# Nanobody substitutions at the surface of a Burkholderia acyl-CoA thioesterase

The target, an acyl-CoA thioesterase from Burkholderia: MTKRYFTQQIVVRYSDIDYMGHVSNAVYYQYLQDAYVKFMYGLLEAPFSERISQITVKTVCEYVDQVRLGEVLNLRASVVRFGTRSFDIEYLLARRDNDEHLVARGLSTHVTFDYGNNVSIPLPDDLKAGVLAYQGSL

The starting binder, a nanobody (VHH): QVQLQESGGGLVQPGGSLRLSCAASGFTFSESQMSWVRQAPGEGREWVSSIAGKDDTTYYADSVKGRFTIARDNVKNTLYLLMDSLKSDDTAVYYCARAPDDSPNISWGQGTQVTVSS

Computed backbone of the complex, before any changes:
């Protein structure tokens, strides 16, 4: 079974590198957040000037290999779980020239949320339909 | 420019059949994932079925499995939804959808109305 991923190319910036000569662990969360925003805002056709009805409640990153200045990464993201009021996104990061070997893996959990009433909401059917139309399967 | 145009909707009795078509242009059809999504009056969109771009693996929502068949013709660049054993619950506007490679923006057709009425 082959699902379709949201993909991005990441060009490692000078500012991403810490004193140890590698991409800082904290910077990976910025890569994950940027991917999440672009994936969800695109899928929902929402302008960046507006809040989407989602709140990130957890992000985890596993570091597999070191990444240096001058490298380019391919990020693949997909929704991997639908909950009652939440969903998870998995992120797979690899070097552009070797997609078979990950440098990092991420997982984020998002709650669907009504900002106007300040409450979580059931996972909207439109979101589930859009995700499945995009990627084919979980 | 991506264009998706559905056709084949109409009024049908319960237990009847319809074939929907979606004429596609503006992208590499054979490599694209294509989907059918429906929207009943007053409800959100419900995913119905998808066909993968590479190996044509098909997926179905539980509510339609065994009754609907998704297929495509890569020569005619046309997506199909063959609907059998139709129920009143299948009444909806049916949309064709295409997932692009480098963007999460789904391309949607204009929809075709299917009405199942006794």
């Amino acid at each position: 079974m082959t699902k379709r991923y949201f993909t991005q190319q990441i060009v490692v910036r000078y500012s991403d590198i810490d004193y140890m000569g590698h991409v800082s662990n904290a910077v990976y969360y910025q890569y994950l957040q940027d991917a999440y925003v672009k994936f969800m805002y695109g899928l929902l056709e929402a302008p960046f000037s507006e809040r989407i009805s989602q709140i990130t409640v957890k992000t985890v990153c596993e570091y597999v290999d070191q990444v240096r200045l001058g490298e380019v990464l391919n990020l693949r993201a997909s929704v991997v779980r639908f909950g009652t009021r939440s969903f998870d996104i998995e992120y797979l990061l690899a070097r552009r020239d070797n997609d078979e070997h990950l440098v990092a893996r991420g997982l984020s959990t998002h709650v669907t949320f009504d900002y106007g009433n300040n409450v979580s909401i059931p996972l909207p059917d439109d979101l589930k339909a859009g995700v499945l139309a995009y990627q084919g399967s979980l | 420019q991506v264009q998706l145009q559905e056709s084949g909707g109409g009024l049908v009795q319960p237990g009847g059949s319809l074939r929907l078509s979606c004429a596609a242009s503006g992208f590499t059809f054979s490599e694209s994932q294509m989907s059918w999504v429906r929207q009943a009056p007053g409800e959100g969109r419900e995913w119905v079925s998808s066909i993968a771009g590479k190996d044509d693996t098909t997926y179905y929502a539980d509510s339609v499995k065994g009754r609907f068949t998704i297929a495509r013709d890569n020569v005619k660049n046309t997506l199909y939804l063959l609907m059998d054993s139709l129920k009143s619950d299948d009444t909806a506007v049916y949309y064709c959808a295409r997932a692009p490679d480098d963007s999460p923006n789904i391309s949607w057709g204009q929809g075709t109305q299917v009405t199942v009425s006794s």

The site on the target combines two helical stretches, Lys38 to Leu43 and Asp125 to Gln135, with strand residue Phe6 and loop residues Met1, Thr2, Arg4, Glu45 and Gly136. Numbering is sequential along each chain and follows no antibody scheme.

Nothing here is measured in an assay: all structures and binding effects are a model's predictions. Each mutant is made from and compared with the parent, the best design up to that point.

## 1. p.Ile106Leu

Problem: How does p.Ile106Leu, which moves a side-chain branch in CDR3, affect predicted binding?

Solution: Computed binding goes up, and the mutant becomes the parent. Isoleucine lies against target Tyr134, whereas leucine also reaches Gly130 and Ala133. Binder Trp47 gains contact with target Ala133 too. Leucine's shape seems to suit this helix face better.

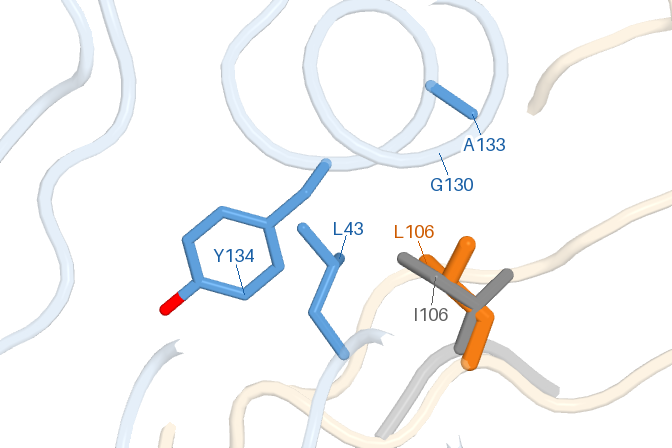
The p.Ile106Leu substitution, with the old side chain gray, the new one orange, and target Leu43, Gly130, Ala133 and Tyr134 blue. Here and below, any dashes link polar atoms that lie close in one sampled model; only those that persist from model to model count as bonds in the text.

## 2. p.Asn105Tyr

Problem: What happens when p.Asn105Tyr puts an aromatic ring in CDR3?

Solution: The substitution is predicted to weaken binding and is dropped. Tyrosine keeps asparagine's contact with target Gly42 and adds Glu45, while binder Ser103 gains a backbone hydrogen bond to target Arg4. These added contacts do not explain the decline.

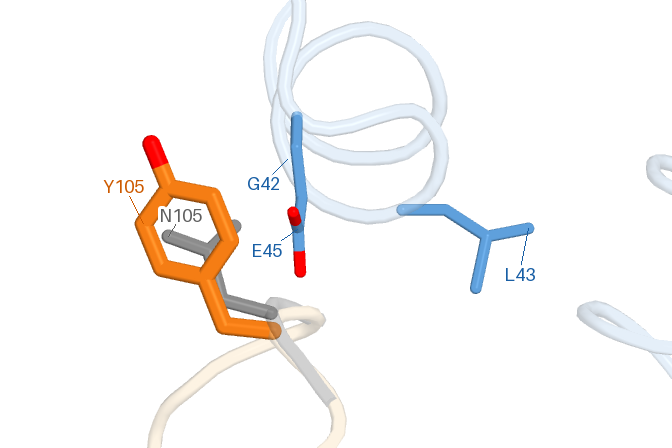
The p.Asn105Tyr substitution beside target Gly42, Leu43 and Glu45.

## 3. p.Pro104Glu

Problem: What follows from p.Pro104Glu, which replaces a CDR3 proline with an acid?

Solution: Computed binding goes down sharply, so proline stays. In the parent it nestles against target Phe6, Phe39, Gly42 and Leu43; the mutant cannot be placed reliably on the target. Burying a charge in this hydrophobic patch is probably costly, and the loop may also miss proline's rigidity.

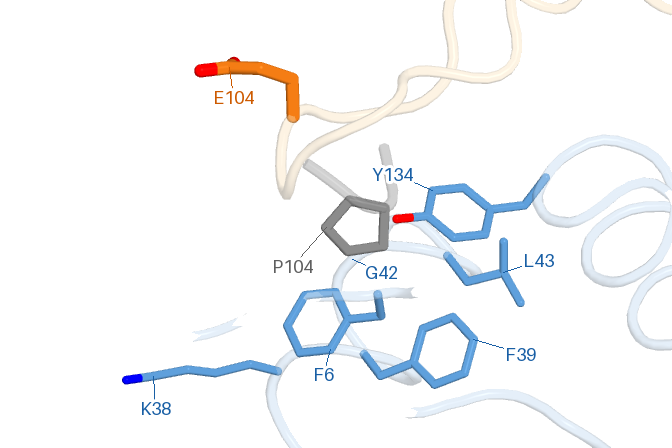
The p.Pro104Glu mutant laid onto the parent's pose, with target Phe6, Phe39, Gly42 and Leu43.

## 4. p.Asp55Asn

Problem: Does removing a CDR2 charge with p.Asp55Asn matter?

Solution: Computed binding is essentially unchanged, and the parent stays. Both side chains only graze target Thr2, so the charge appears dispensable.

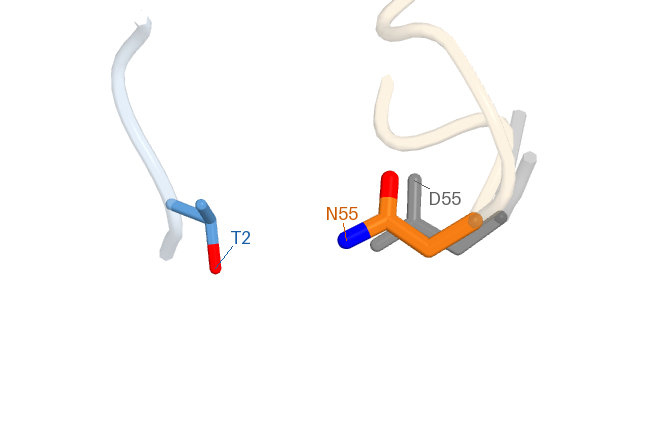
The p.Asp55Asn substitution near target Thr2.

## 5. p.Pro104Phe

Problem: How does a large hydrophobic residue fare in CDR3, with p.Pro104Phe?

Solution: It is predicted to weaken binding greatly and is discarded. Proline's fit against target Phe6, Phe39, Gly42 and Leu43 gives way to an uncertain binding geometry. Hydrophobicity alone seems insufficient, and size or backbone shape probably matters too.

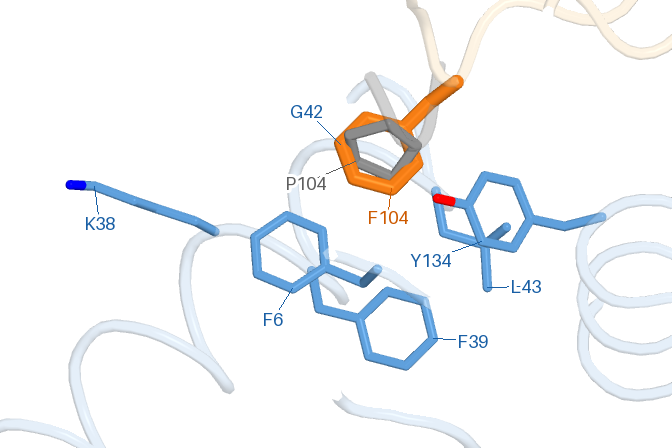
The p.Pro104Phe substitution with target Phe6, Phe39, Gly42 and Leu43.

## 6. p.Asp101Leu

Problem: What does p.Asp101Leu do by making an acidic CDR3 position nonpolar?

Solution: Predicted binding holds steady, and the parent is retained. Both residues hydrogen-bond to target Arg4 through their backbone, which plausibly makes the side chain unimportant.

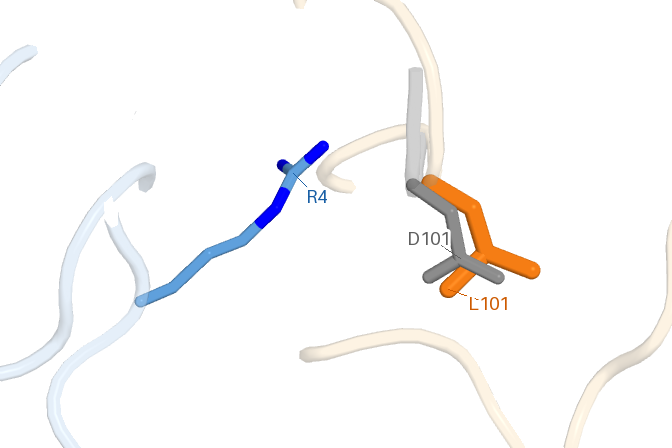
The p.Asp101Leu substitution next to target Arg4.

## 7. p.Pro104Val

Problem: What is the effect of a small branched residue in CDR3, with p.Pro104Val?

Solution: Computed binding goes down, and proline remains. Valine keeps target Phe39, Gly42 and Leu43 but trades Phe6 for Tyr134. Binder Asn105 loses target Gly42, while binder Ser103 gains a backbone hydrogen bond to target Arg4. Compact and nonpolar, valine may mimic proline better than glutamate or phenylalanine does, though it lacks the ring that constrains the backbone.

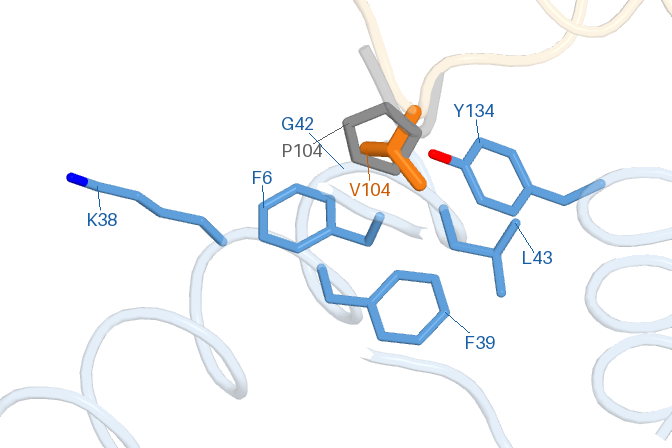
The p.Pro104Val substitution among target Phe6, Phe39, Gly42, Leu43 and Tyr134.

## 8. p.Asp55Leu

Problem: How does the design respond to a hydrophobic side chain in CDR2, from p.Asp55Leu?

Solution: The substitution is predicted to weaken binding and is not kept. Aspartate's marginal contact with target Thr2 disappears, leucine finds no lasting partner, and binder Pro104 loses target Leu43. Since asparagine is tolerated, the position may prefer a polar residue.

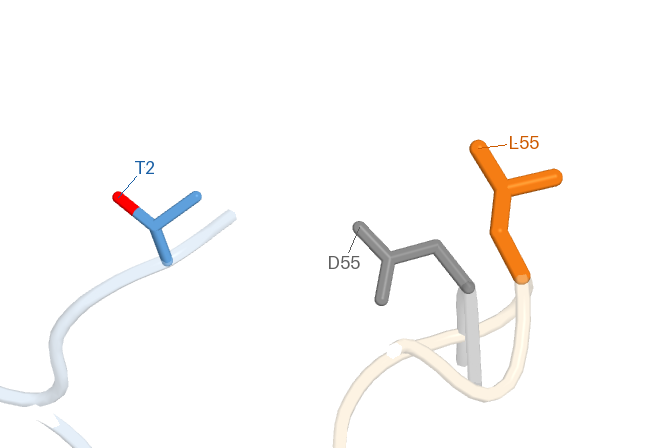
The p.Asp55Leu substitution with target Thr2.

## 9. p.Gln33Leu

Problem: What comes of exchanging a CDR1 amide for a hydrocarbon, with p.Gln33Leu?

Solution: Computed binding goes up, and Leu33 is carried forward. The parent's glutamine hydrogen-bonds to the backbone of target Ala133 and Tyr134; leucine instead rests on Gln135 and Gly136. A polar group must shed water to form such bonds, so nonpolar packing may be the better bargain here.

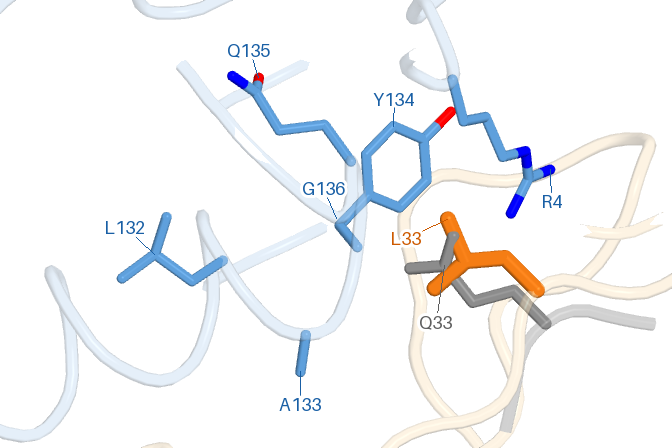
The p.Gln33Leu substitution alongside target Ala133, Tyr134, Gln135 and Gly136.

## 10. p.Asn105Arg

Problem: What does a positive charge in CDR3, from p.Asn105Arg, do?

Solution: It is predicted to strengthen binding, and this mutant is the new parent. Asparagine's contact with target Gly42 is replaced by packing and a salt bridge with Glu45. Tyrosine also reaches Glu45 yet fares worse than asparagine, which suggests that the benefit comes from pairing charges.

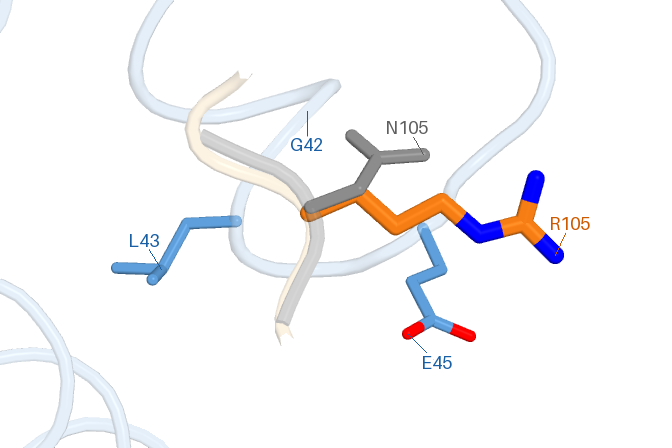
The p.Asn105Arg substitution with target Gly42, Leu43 and Glu45.

## 11. p.Tyr59Glu

Problem: How does p.Tyr59Glu, which swaps a CDR2 ring for an acid, turn out?

Solution: Computed binding goes up, and Glu59 joins the parent. Tyrosine hydrogen-bonds to target Thr2 and lies against Gly136 and Ser137, whereas glutamate contacts Met1. Binder Leu33, Ser50 and Ala52 also close in on that methionine. With no new salt bridge, the gain may come from this shared packing more than from charge.

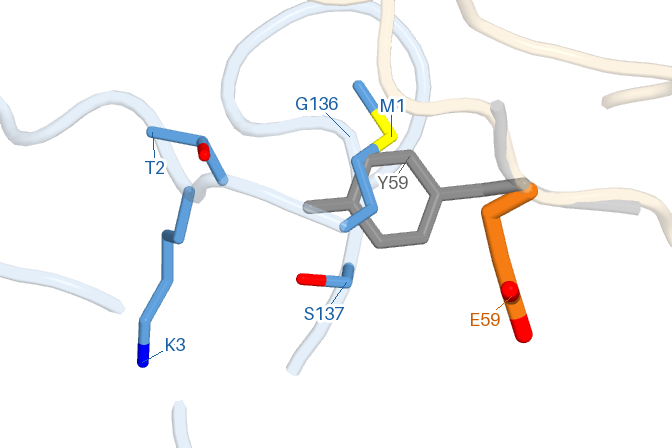
The p.Tyr59Glu substitution near target Met1, Thr2, Gly136 and Ser137.

## 12. p.Asp101Tyr

Problem: Does adding a ring to CDR3 with p.Asp101Tyr make a difference?

Solution: Predicted binding stays level, so aspartate remains. In this parent it only brushes target Arg4, while tyrosine makes a backbone hydrogen bond to that residue. Binder Leu106 also gains target Leu43, without evident benefit. Again, the side chain at 101 seems to matter little.

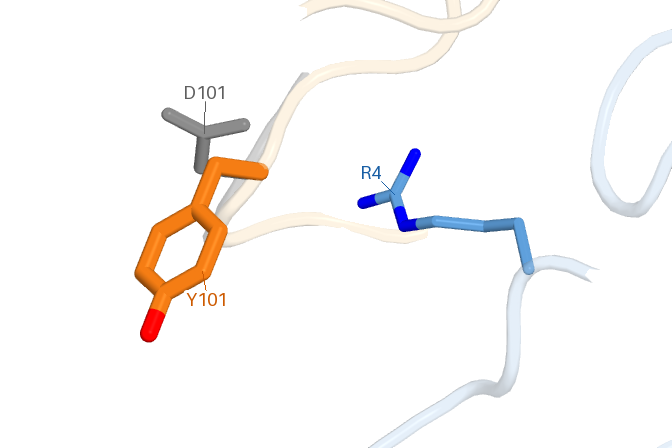
The p.Asp101Tyr substitution beside target Arg4.

## 13. p.Leu33Tyr

Problem: What happens when p.Leu33Tyr enlarges this CDR1 residue?

Solution: Computed binding goes down steeply, and leucine stays. Tyrosine keeps target Met1 and Gly136, trades Gln135 for Arg4 and Tyr134, and hydrogen-bonds to the Gly136 backbone. However, binder Ser50 and Ala52 lose target Met1, and binder Asp55 loses the hydrogen bond it makes to target Thr2 in this parent. The ring may push the target's N-terminus away from CDR2.

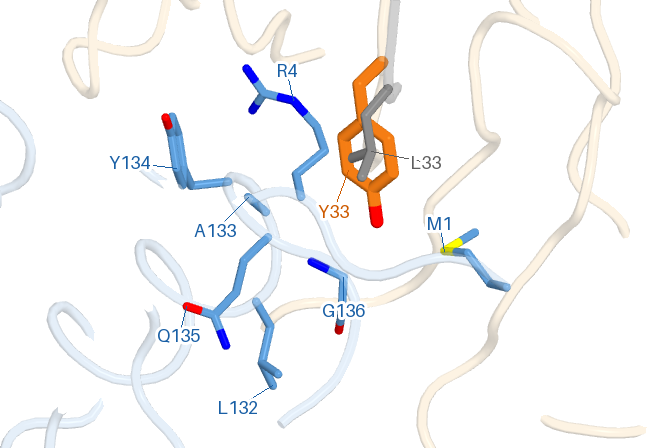
The p.Leu33Tyr substitution amid target Met1, Arg4, Tyr134, Gln135 and Gly136.

## 14. p.Ser103Thr

Problem: What does an extra methyl group in CDR3, from p.Ser103Thr, change?

Solution: Computed binding hardly moves, and the parent stands. Serine and threonine both skim target Arg4 and Tyr134, so the methyl apparently has little to engage.

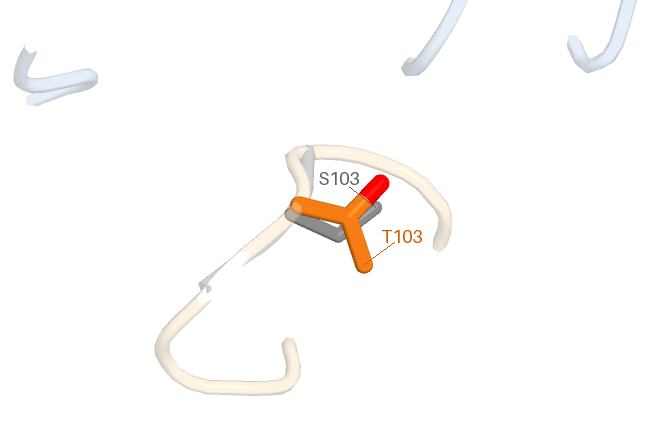
The p.Ser103Thr substitution, with no target residue close enough to be drawn.

## 15. p.Ser35Arg

Problem: How does a long, charged side chain fare in CDR1, with p.Ser35Arg?

Solution: It is predicted to weaken binding severely and is rejected. Serine sits against target Ala133 and hydrogen-bonds to its backbone, whereas the mutant yields no dependable model of the complex. So close an approach probably leaves no room for arginine.

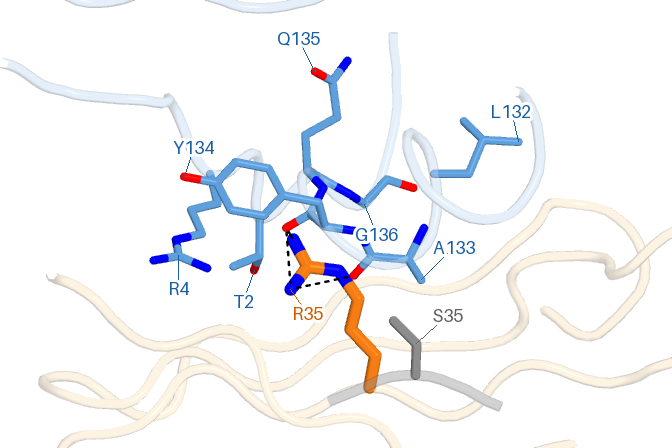
The p.Ser35Arg substitution with target Leu132, Ala133, Tyr134 and their neighbors.

## 16. p.Ala52Ser

Problem: What results when p.Ala52Ser adds a hydroxyl to CDR2?

Solution: Predicted binding is about the same, and alanine is kept. Its packing against target Met1 loosens to serine's glancing contact with Met1 and Thr2, while binder Lys54 gains target Thr2. The loss and gain may cancel.

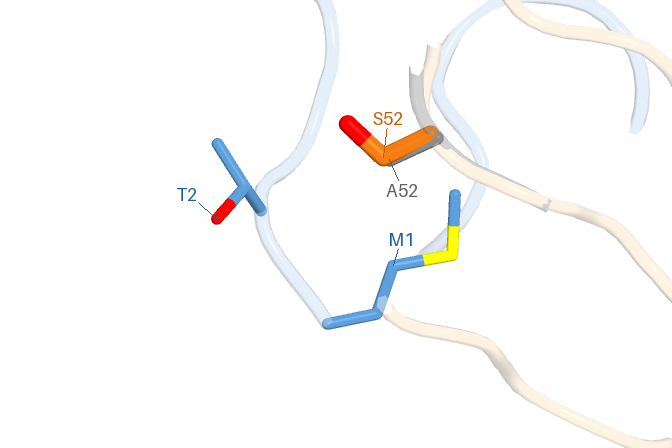
The p.Ala52Ser substitution next to target Met1 and Thr2.

## 17. p.Leu106His

Problem: What is the effect of a polar ring in CDR3, from p.Leu106His?

Solution: Computed binding shows no clear change, so leucine remains. Both residues lie against target Ala133 and Tyr134, which may explain the tolerance. Binder Pro100 shifts its backbone hydrogen bond from target Arg4 to Tyr134, and binder Asp101 gains packing and a salt bridge with target Arg4, for no net advantage.

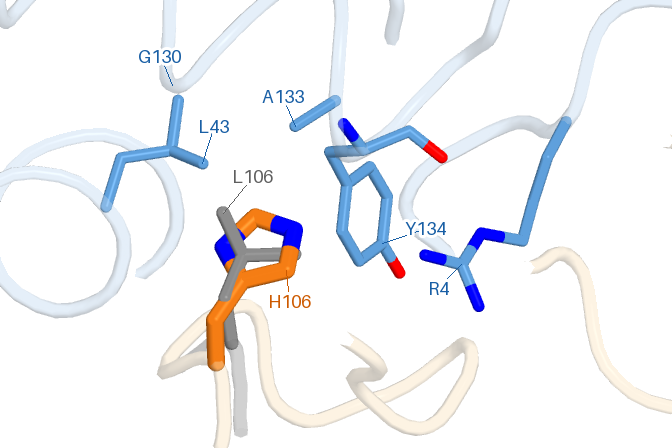
The p.Leu106His substitution with target Arg4, Leu43, Gly130, Ala133 and Tyr134.

## 18. p.Ile51Phe

Problem: How does the design respond to more bulk in CDR2, from p.Ile51Phe?

Solution: Predicted binding is much as before, and the parent is retained. Neither residue makes more than faint contact with target Met1. Binder Ser50 gains target Gly136 as binder Leu33 loses target Gln135, apparently an even trade.

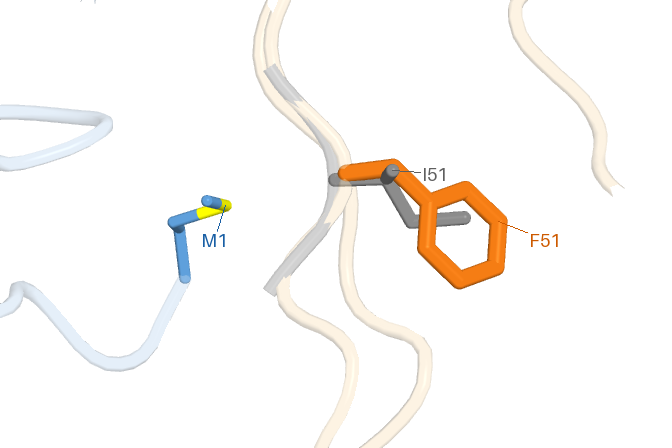
The p.Ile51Phe substitution near target Met1.

## The final design and what the target wants

The best design overall is mutant 11, which carries p.Gln33Leu, p.Tyr59Glu, p.Asn105Arg and p.Ile106Leu. Its computed binding is far better than the starting design's, and its interface is modelled with confidence.

Final sequence: QVQLQESGGGLVQPGGSLRLSCAASGFTFSESLMSWVRQAPGEGREWVSSIAGKDDTTEYADSVKGRFTIARDNVKNTLYLLMDSLKSDDTAVYYCARAPDDSPRLSWGQGTQVTVSS

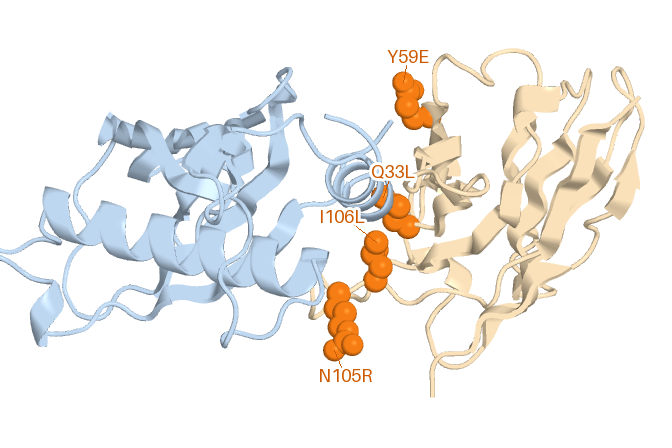
The final complex, with the target pale blue, the binder pale orange, and side chains that differ from the start as orange spheres.

In CDR3, the predictions favor proline at 104, against target Phe6, Phe39, Gly42 and Tyr134; all three replacements fare worse. They favor arginine at 105, paired with target Glu45, and a residue at 106 that covers target Ala133 and Tyr134, as leucine and histidine both do.

In CDR1, they favor a medium-sized nonpolar leucine at 33 and a small serine at 35, bonded to the backbone of target Ala133. In CDR2, they favor glutamate at 59, which joins binder Leu33, Ser50, Ala52 and Thr57 around target Met1, and a polar residue at 55.

The modelled interface also includes backbone hydrogen bonds from binder Ala99 and Pro100 to target Arg4 and from framework Arg45 to target Asp126, while framework Trp47 covers target Ala129, Leu132 and Ala133. No mutant tests these positions. Binder positions 51, 52, 101 and 103 tolerate the substitutions tried but offer no predicted gain.

The predictions argue against replacing the binder's Pro104, and against tyrosine at 33 or 105, arginine at 35 and leucine at 55. They also caution against judging a side chain by its new contacts alone, since its neighbors may lose theirs.